The target was a PQQ-binding-like beta-propeller repeat protein from Pseudomonadota, possibly a single domain of a larger chain.

Target sequence: MDLNPSKDRLGPPDVKPVERDGVRYAQASDGRDHGAANADGVLVATDAKSGKKLWTLAVYSNPIDPKLELDMQWRFFTSMAFDTDGRLRITNEDGKTFLVDVTTKTVAPAP

Starting binder, a 90-residue minibinder: NNNYSKVPLSREEIEQARSLLRKYAEEKLGREEAERKVRIFDRYVELLPPEDQQYFLEKLKEAEKFSADDMRKLRRWFILQYRAHMKRLQ

Predicted complex (target, then binder):
């Protein structure tokens, strides 16, 4: 039954959500639906059992030139996984890496 | 990742993809978003590898059942393939 694209059967590659300690972390499909300034760069944390939104975080917010095509300026996550230090390691389309502390909900750029 | 034809979309297939993209993006995301997506499609589709062009059309044929999130993921995938291909050509 791979003709139903509404869930995790959608064929296009996307960054797979990850779970830790009962929380599911996923990239927002459009960060503006979560109050962010931009569509890209937004992390959504949900309760893994209920699916209830717990919090969101703009991991980065790159400047946008409104005179240019918005979609071509967005830089979405390309990988996301917890590292051995327990931080959520996110890389985007520019190859930049960010370390998210999910307990404090803070972001540091990786070197 | 799947084995899709290495023949680029024909002119007729490009017109079909554009029509489906406009229809379903407008239905799921609204007119302004659909216009933006179609402009990007028109500008970049022929620059994708042929197998990615074929994949995009095939997904659009299935897009009646897509959620708004599915449509956004498909367009995100499109742009990622374009950028990855351009990087390989350098």
């Amino acid at each position: 039954m791979d003709l139903n694209p509404s869930k995790d059967r959608l064929g296009p590659p996307d960054v797979k959500p990850v779970e830790r300690d009962g929380v599911r972390y996923a990239q927002a499909s459009d960060g503006r639906d979560h109050g962010a300034a931009n569509a890209d760069g937004v992390l959504v944390a949900t309760d893994a059992k209920s699916g209830k939104k717990l919090w969101t975080l703009a991991v980065y917010s790159n400047p946008i030139d409104p005179k240019l095509e918005l979609d071509m300026q967005w830089r979405f996550f390309t990988s996301m996984a917890f590292d051995t230090d327990g931080r959520l390691r996110i890389t985007n389309e520019d190859g930049k890496t960010f370390l998210v502390d999910v307990t404090t909900k803070t972001v540091a750029p990786a070197p | 990742n799947n084995n899709y034809s290495k023949v680029p979309l024909s002119r007729e297939e490009i017109e079909q993809a554009r029509s489906l993209l406009r229809k379903y993006a407008e239905e799921k995301l609204g007119r302004e978003e659909a216009e933006r997506k179609v402009r990007i499609f028109d500008r970049y589709v022929e620059l994708l590898p042929p197998e990615d062009q074929q994949y995009f059309l095939e997904k659009l044929k299935e897009a009646e059942k897509f959620s708004a999130d599915d449509m956004r993921k498909l367009r995100r995938w499109f742009i990622l393939q374009y950028r990855a291909h351009m990087k390989r050509l350098q």

The site was largely acidic and built from loops and helical turns. One stretch of the target ran from Glu69 through Asp71 and Met72 to Arg75 and Phe76, and another held Ser29, Asp30, Arg32 and Asp33. The loop from Asp8 to Asp14, along with Glu93, completed the surface. The binder approached it with its second and fourth helices. All structures and binding effects described here were predicted by computation, not measured.

The first mutant combined p.Glu33Lys with p.Arg72Thr and was disfavored by the calculation. Binder Glu33 had formed a salt bridge with target Arg32, while binder Arg72 had rested against target Ser29 and Asp30 and paired with Asp33. The mutant could not be placed reliably on the target. Reversing one charge and removing the other plausibly undid both pairings, though their shares could not be separated.

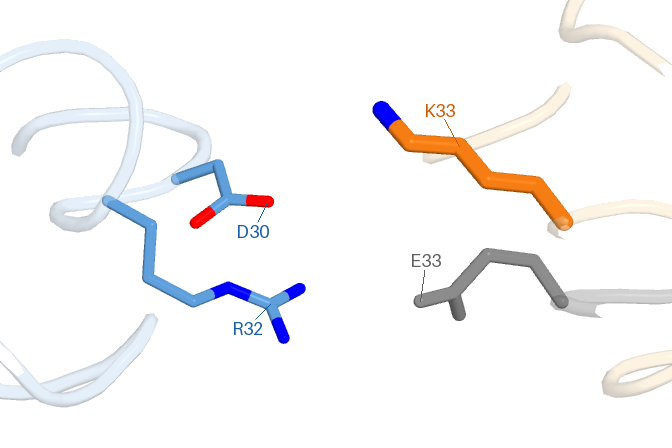
The p.Glu33Lys substitution beside target Asp30 and Arg32, with the old side chain in gray, the new one in orange and target residues in blue. Only one of the repeated predictions is pictured each time, with dashes for its possible hydrogen bonds; the description keeps to bonds found in a majority of the models.

The substitution p.Leu80Ser, in the fourth helix, left predicted binding essentially unchanged. The leucine had lain against target Glu93; the serine met target Pro12 instead, as the binder shifted. A large hydrophobic side chain seemed dispensable here.

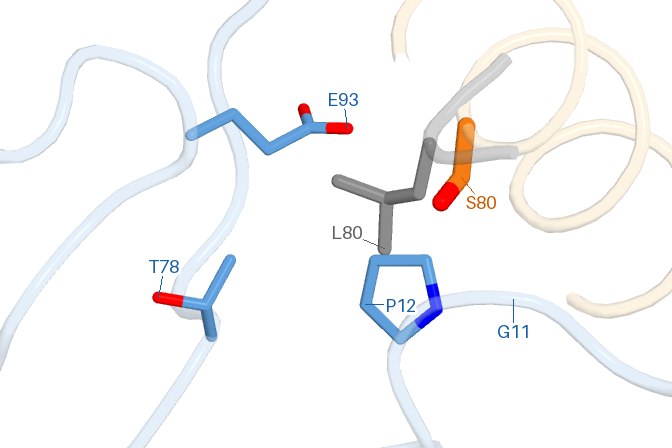
The p.Leu80Ser substitution among target Gly11, Pro12, Thr78 and Glu93.

At the same position, p.Leu80Met was likewise neutral in the calculation. The flexible methionine kept the contact with target Glu93, although the binder moved and its Lys73 lost a salt bridge to target Asp14. Neither substitution was retained.

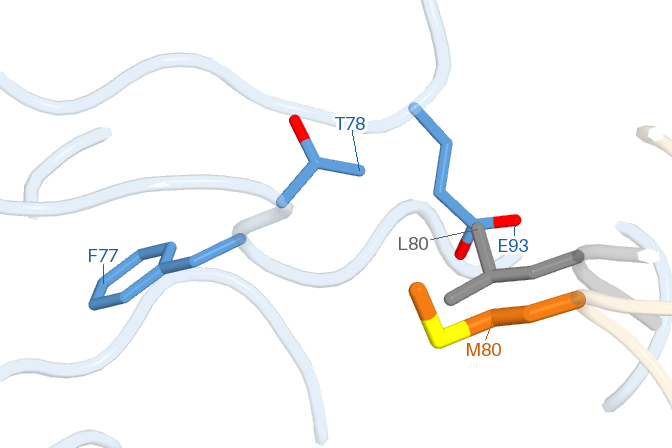
The p.Leu80Met substitution near target Phe77, Thr78 and Glu93.

Together, p.Glu33Asn and p.Glu62Val were predicted to impair binding, and no dependable binding arrangement emerged. Asparagine, shorter and uncharged, could not reproduce the salt bridge to target Arg32. Binder Glu62, in the third helix, had only grazed target Leu3, so position 33 was the likelier cause, though the pair did not prove it.

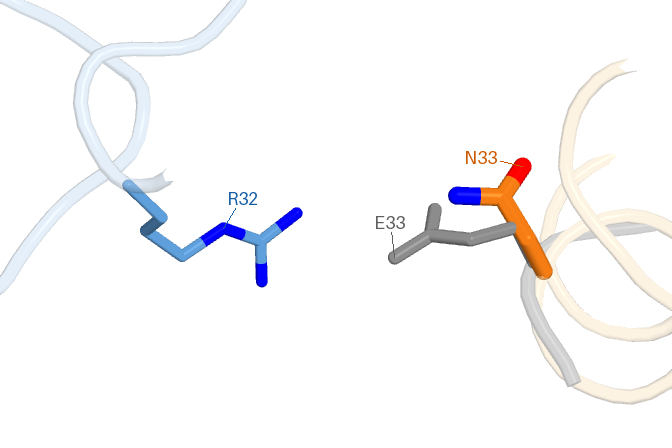
The p.Glu33Asn substitution near target Arg32, with the mutant superposed on the earlier design's pose.

Pairing p.Ile40Leu with p.Lys65His gave a predicted loss, with the binder's placement left uncertain. Ile40, in the second helix, had nestled against target Asp71 and Met72, whereas binder Lys65 had scarcely reached target Leu3. Leucine is as hydrophobic as isoleucine but branches farther from the backbone, so shape may have mattered, if that substitution was responsible.

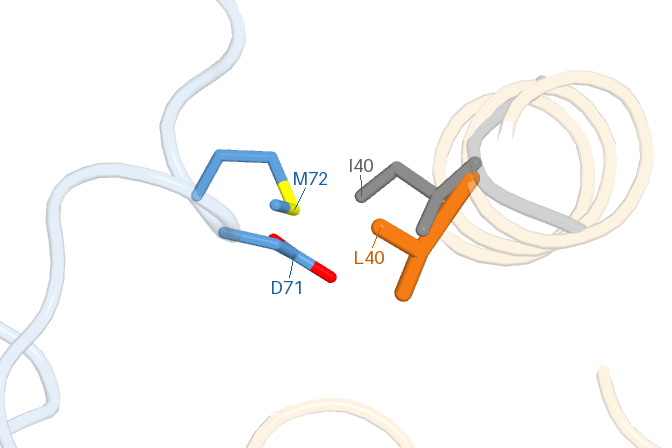
The p.Ile40Leu substitution beside target Asp71 and Met72, with the mutant overlaid on the earlier design's pose.

With p.Arg75His, in the fourth helix, came a large predicted gain. The arginine had made no lasting contact with the target, and the histidine only brushed target Asp71. The binder settled differently, however: its Tyr44 gained a hydrogen bond and packing with target Glu69, while its Arg83 lost hydrogen bonds to the backbone of target Met72 and Trp74, and its Glu33 came near the like-charged target Asp30. The benefit may have arisen from this repositioning, since the histidine's own contact explained little. This mutant became the current lead.

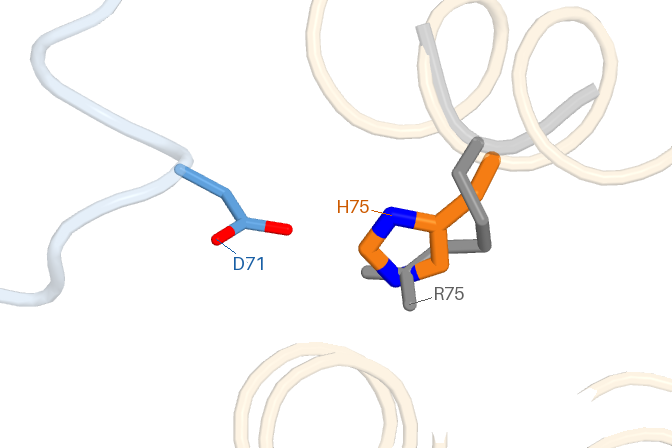
The p.Arg75His substitution near target Asp71, with the old binder superposed on the new pose.

On that background, p.Lys59Asn with p.Asp69Tyr was expected to hurt binding. Binder position 59 had no stable contact before or after. Binder Asp69 had hydrogen-bonded to target Ser29; the tyrosine leaned on that serine and bonded to target Asp14 instead, while binder Tyr44 lost its packing against target Glu69. The new bond evidently did not offset the pair's costs.

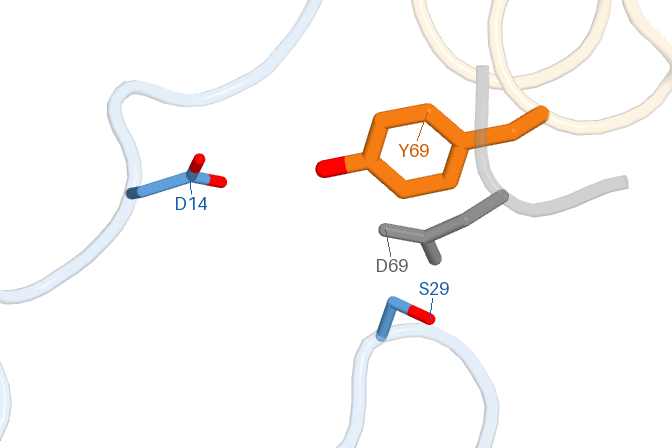
The p.Asp69Tyr substitution with target Asp14 and Ser29.

The calculation favored p.Trp77Tyr combined with p.Leu80Ala. In the current lead, these fourth-helix residues had lain against target Gly11 and Pro12, respectively; their smaller replacements only skimmed target Leu10 and Glu93. Elsewhere, binder His75 now hydrogen-bonded to and pressed against target Asp71, and binder Arg72 gained packing with target Asp30. Binder Arg76 gave up bonds to the backbone of target Asp71 and Trp74 but escaped the nearby positive charge of target Arg75. Reduced bulk may have let the helix seat better, although neither substitution could be credited alone. Both were carried forward.

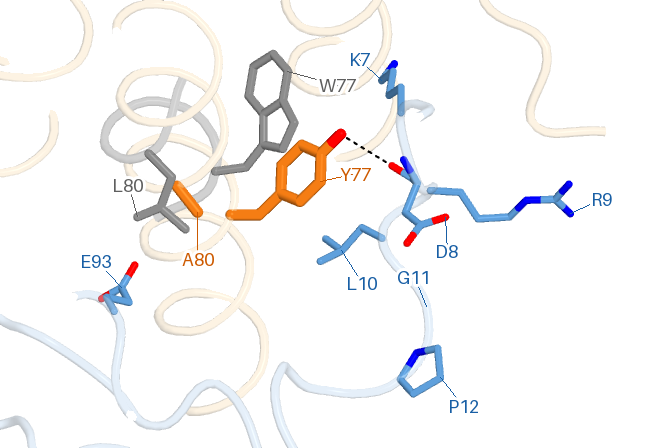
The p.Trp77Tyr and p.Leu80Ala substitutions beside the target loop from Lys7 to Pro12 and target Glu93.

A large predicted loss followed from p.His75Tyr with p.Tyr82Glu. The new tyrosine preserved the hydrogen bond to target Asp71 and also reached target Trp74, and the glutamate still touched target Met72. In the second helix, however, Lys37 lost its salt bridge to target Asp71 and Arg36 its contact with target Leu70. A larger ring at 75 might have displaced that helix, or a carboxylate at 82 might have been a poor substitute for an aromatic ring against methionine.

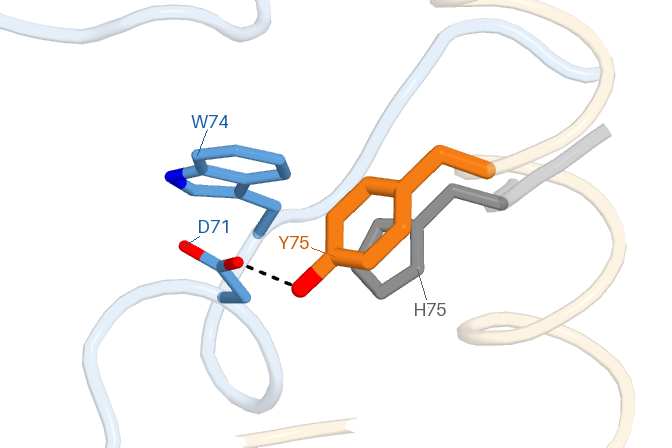
The p.His75Tyr substitution with target Asp71 and Trp74.

Introducing p.Lys73Tyr made no appreciable difference to predicted binding. In the current lead this binder lysine had no persistent partner, and the tyrosine made only glancing contact with target Leu3 and Pro12. Little seemed to be exchanged, and the lysine stayed.

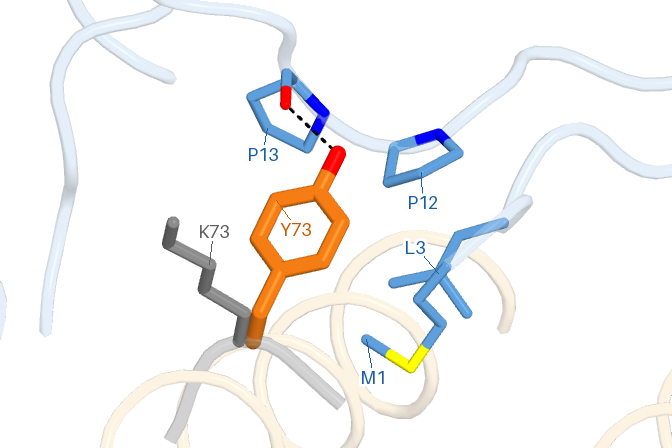
The p.Lys73Tyr substitution near target Met1, Leu3, Pro12 and Pro13.

The mutant p.Arg83Leu was strongly disfavored by the calculation. In the current lead, this fourth-helix arginine had hydrogen-bonded to the backbone of target Met72 and Trp74, formed a salt bridge with Glu93 and lain along target Arg75 despite their like charges. Leucine, with neither charge nor side-chain donors, kept just a faint contact with that target arginine. Binder His75 also lost its hold on target Asp71, and binder Arg36 left target Leu70, suggesting that Arg83 had steadied the wider interface.

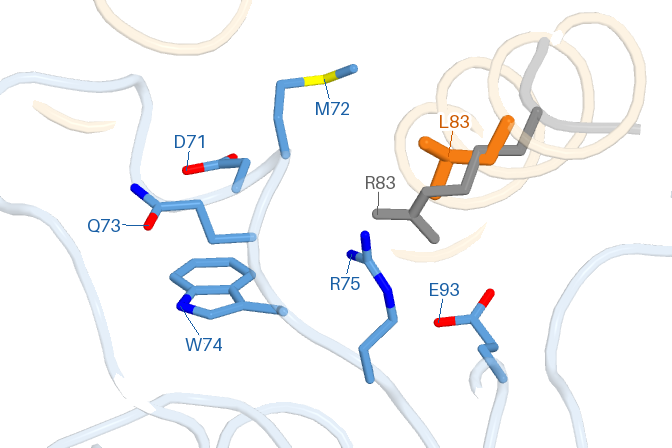
The p.Arg83Leu substitution beside target Asp71 through Arg75 and Glu93.

On its own, p.Asp69Phe was predicted to impair binding severely. The binder's hydrogen bond to target Ser29 disappeared, and the ring hardly engaged that serine or target Asp14. Together with the earlier tyrosine mutant, this suggested that a small polar acceptor suited the position better than an aromatic ring.

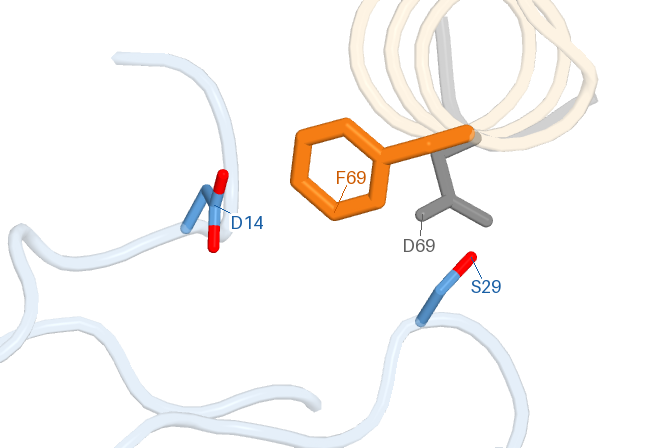
The p.Asp69Phe substitution near target Asp14 and Ser29.

For p.Arg76Ile, the result was a predicted loss. Isoleucine maintained the binder's packing against target Phe76 but could not replace the arginine's hydrogen bond to the backbone of target Ser29. The salt bridge from binder Lys37 to target Asp71 also went, as did the contact of binder Arg36 with target Leu70. Hydrophobic contact alone was apparently insufficient here.

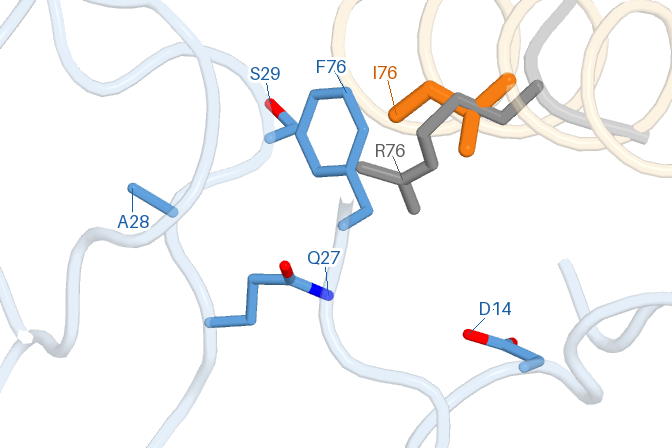
The p.Arg76Ile substitution among target Asp14, Gln27, Ala28, Ser29 and Phe76.

Shortening a second-helix side chain by p.Val38Ala was predicted to improve binding. Neither valine nor alanine made steady contact with the target, yet binder Arg36 gained packing against target Asp71, and binder Tyr77 against target Gly11. Alanine favors helices more than valine does, so an indirect effect on the binder's structure was plausible, but the contacts did not establish a cause. The substitution joined the current lead.

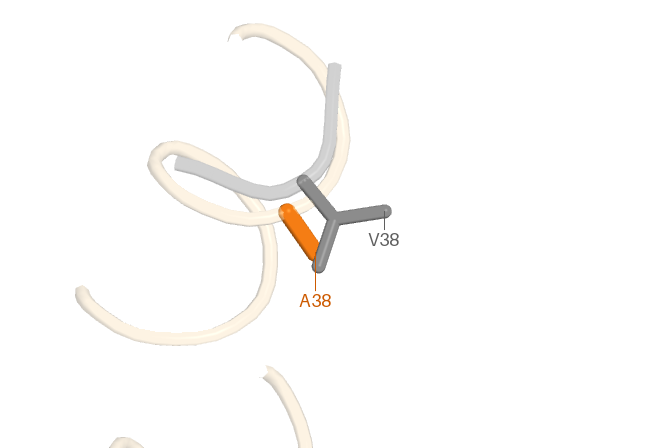
The p.Val38Ala substitution, with no target residue close enough to be drawn.

In the same helix, p.Tyr44Arg was expected to hurt binding considerably. The tyrosine had hydrogen-bonded to target Glu69 while lying against both it and Met72. Arginine formed a salt bridge with that glutamate and still touched the methionine, but binder Arg43 lost its packing on target Glu69, binder Glu33 its pairing with target Arg32, and binder Arg76 its contact with target Pro13. New contacts from binder Phe66 and Ala80 did not compensate. Complementary charge seemed a poor exchange for a flat ring bearing a hydroxyl.

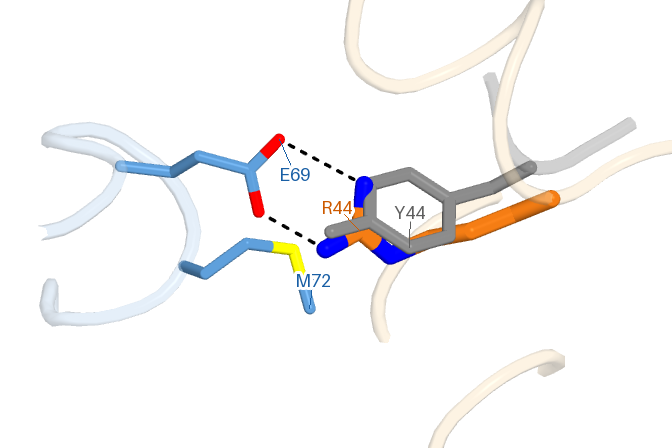
The p.Tyr44Arg substitution with target Glu69 and Met72.

The calculation heavily disfavored p.Glu33Tyr, for which it found no trustworthy placement on the target. Binder Glu33 had paired with target Arg32 while sitting near the like-charged Asp30. Tyrosine removed both the attraction and the repulsion. As with the lysine and asparagine mutants, losing the carboxylate was the likely cost, and here no second substitution clouded the result.

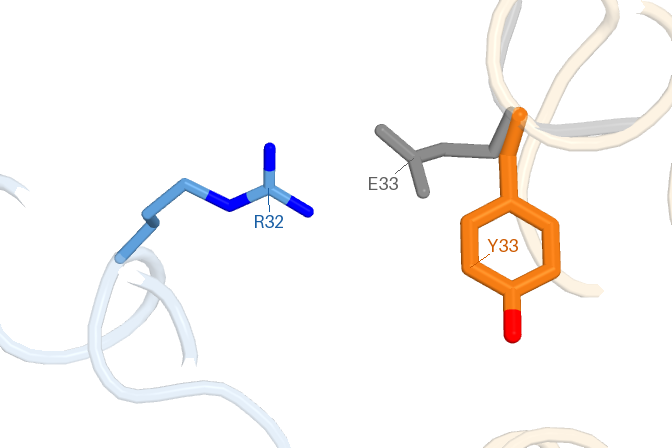
The p.Glu33Tyr substitution near target Arg32, with the mutant superposed on the earlier design's pose.

Combining p.His75Ser and p.His85Glu produced a predicted loss. Binder position 85 lacked a stable contact in either form, while serine at 75 barely reached target Asp71, which the histidine had both bonded to and rested against. Binder Arg76 and Arg83 lost their bonds to the backbone of target Ser29 and Met72, respectively, and binder Ala80 left target Pro13. Serine may have been too short, although an indirect effect of the added glutamate could not be excluded.

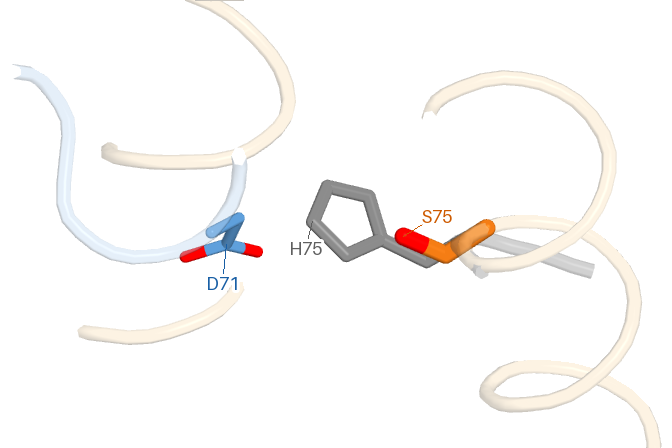
The p.His75Ser substitution near target Asp71.

The best design overall carried p.Val38Ala, p.Arg75His, p.Trp77Tyr and p.Leu80Ala. It was predicted to bind far better than the starting binder, and its interface was modelled with confidence.

Final binder sequence: NNNYSKVPLSREEIEQARSLLRKYAEEKLGREEAERKARIFDRYVELLPPEDQQYFLEKLKEAEKFSADDMRKLHRYFIAQYRAHMKRLQ

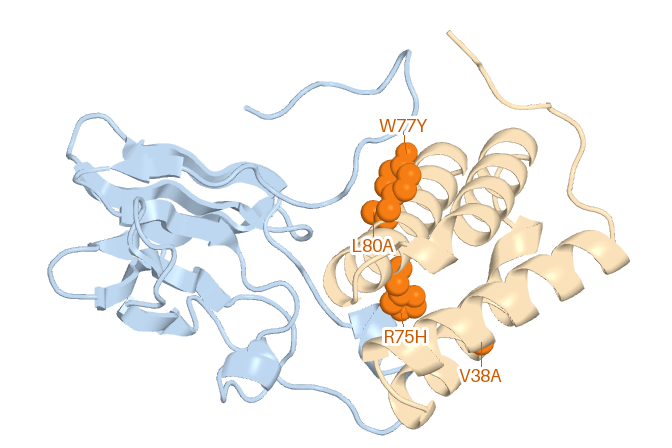
The whole final complex, with the target in pale blue, the binder in pale orange and side chains that differ from the start as orange spheres.

The predictions favored a binder that enclosed target Asp71 and Met72 between its second and fourth helices. Binder Arg36 and Lys37 supplied positive charge to the aspartate, and Ile40, Tyr44, Ile79 and Tyr82 supplied packing around the methionine. Single substitutions argued most clearly for an acid at binder position 33 facing target Arg32, tyrosine at 44 against target Glu69, and a small hydrogen-bond acceptor at 69 for target Ser29. They also supported arginines at binder positions 76 and 83, able to donate hydrogen bonds to the target backbone and, in the final model, pair with target Asp14 and Glu93.

Histidine was preferred at binder position 75, beside target Asp71, although tyrosine and serine were tried only alongside other changes. The smaller combination of binder Tyr77 and Ala80 suited the target's glycine and proline loop, and alanine was favored at 38, outside the interface. Binder positions 73 and 80 tolerated variation. The calculations discouraged replacing the acids at 33 and 69 with aromatic rings, trading the arginines at 76 and 83 for purely hydrophobic side chains, and giving up Tyr44 for a positive charge, even against so acidic a surface.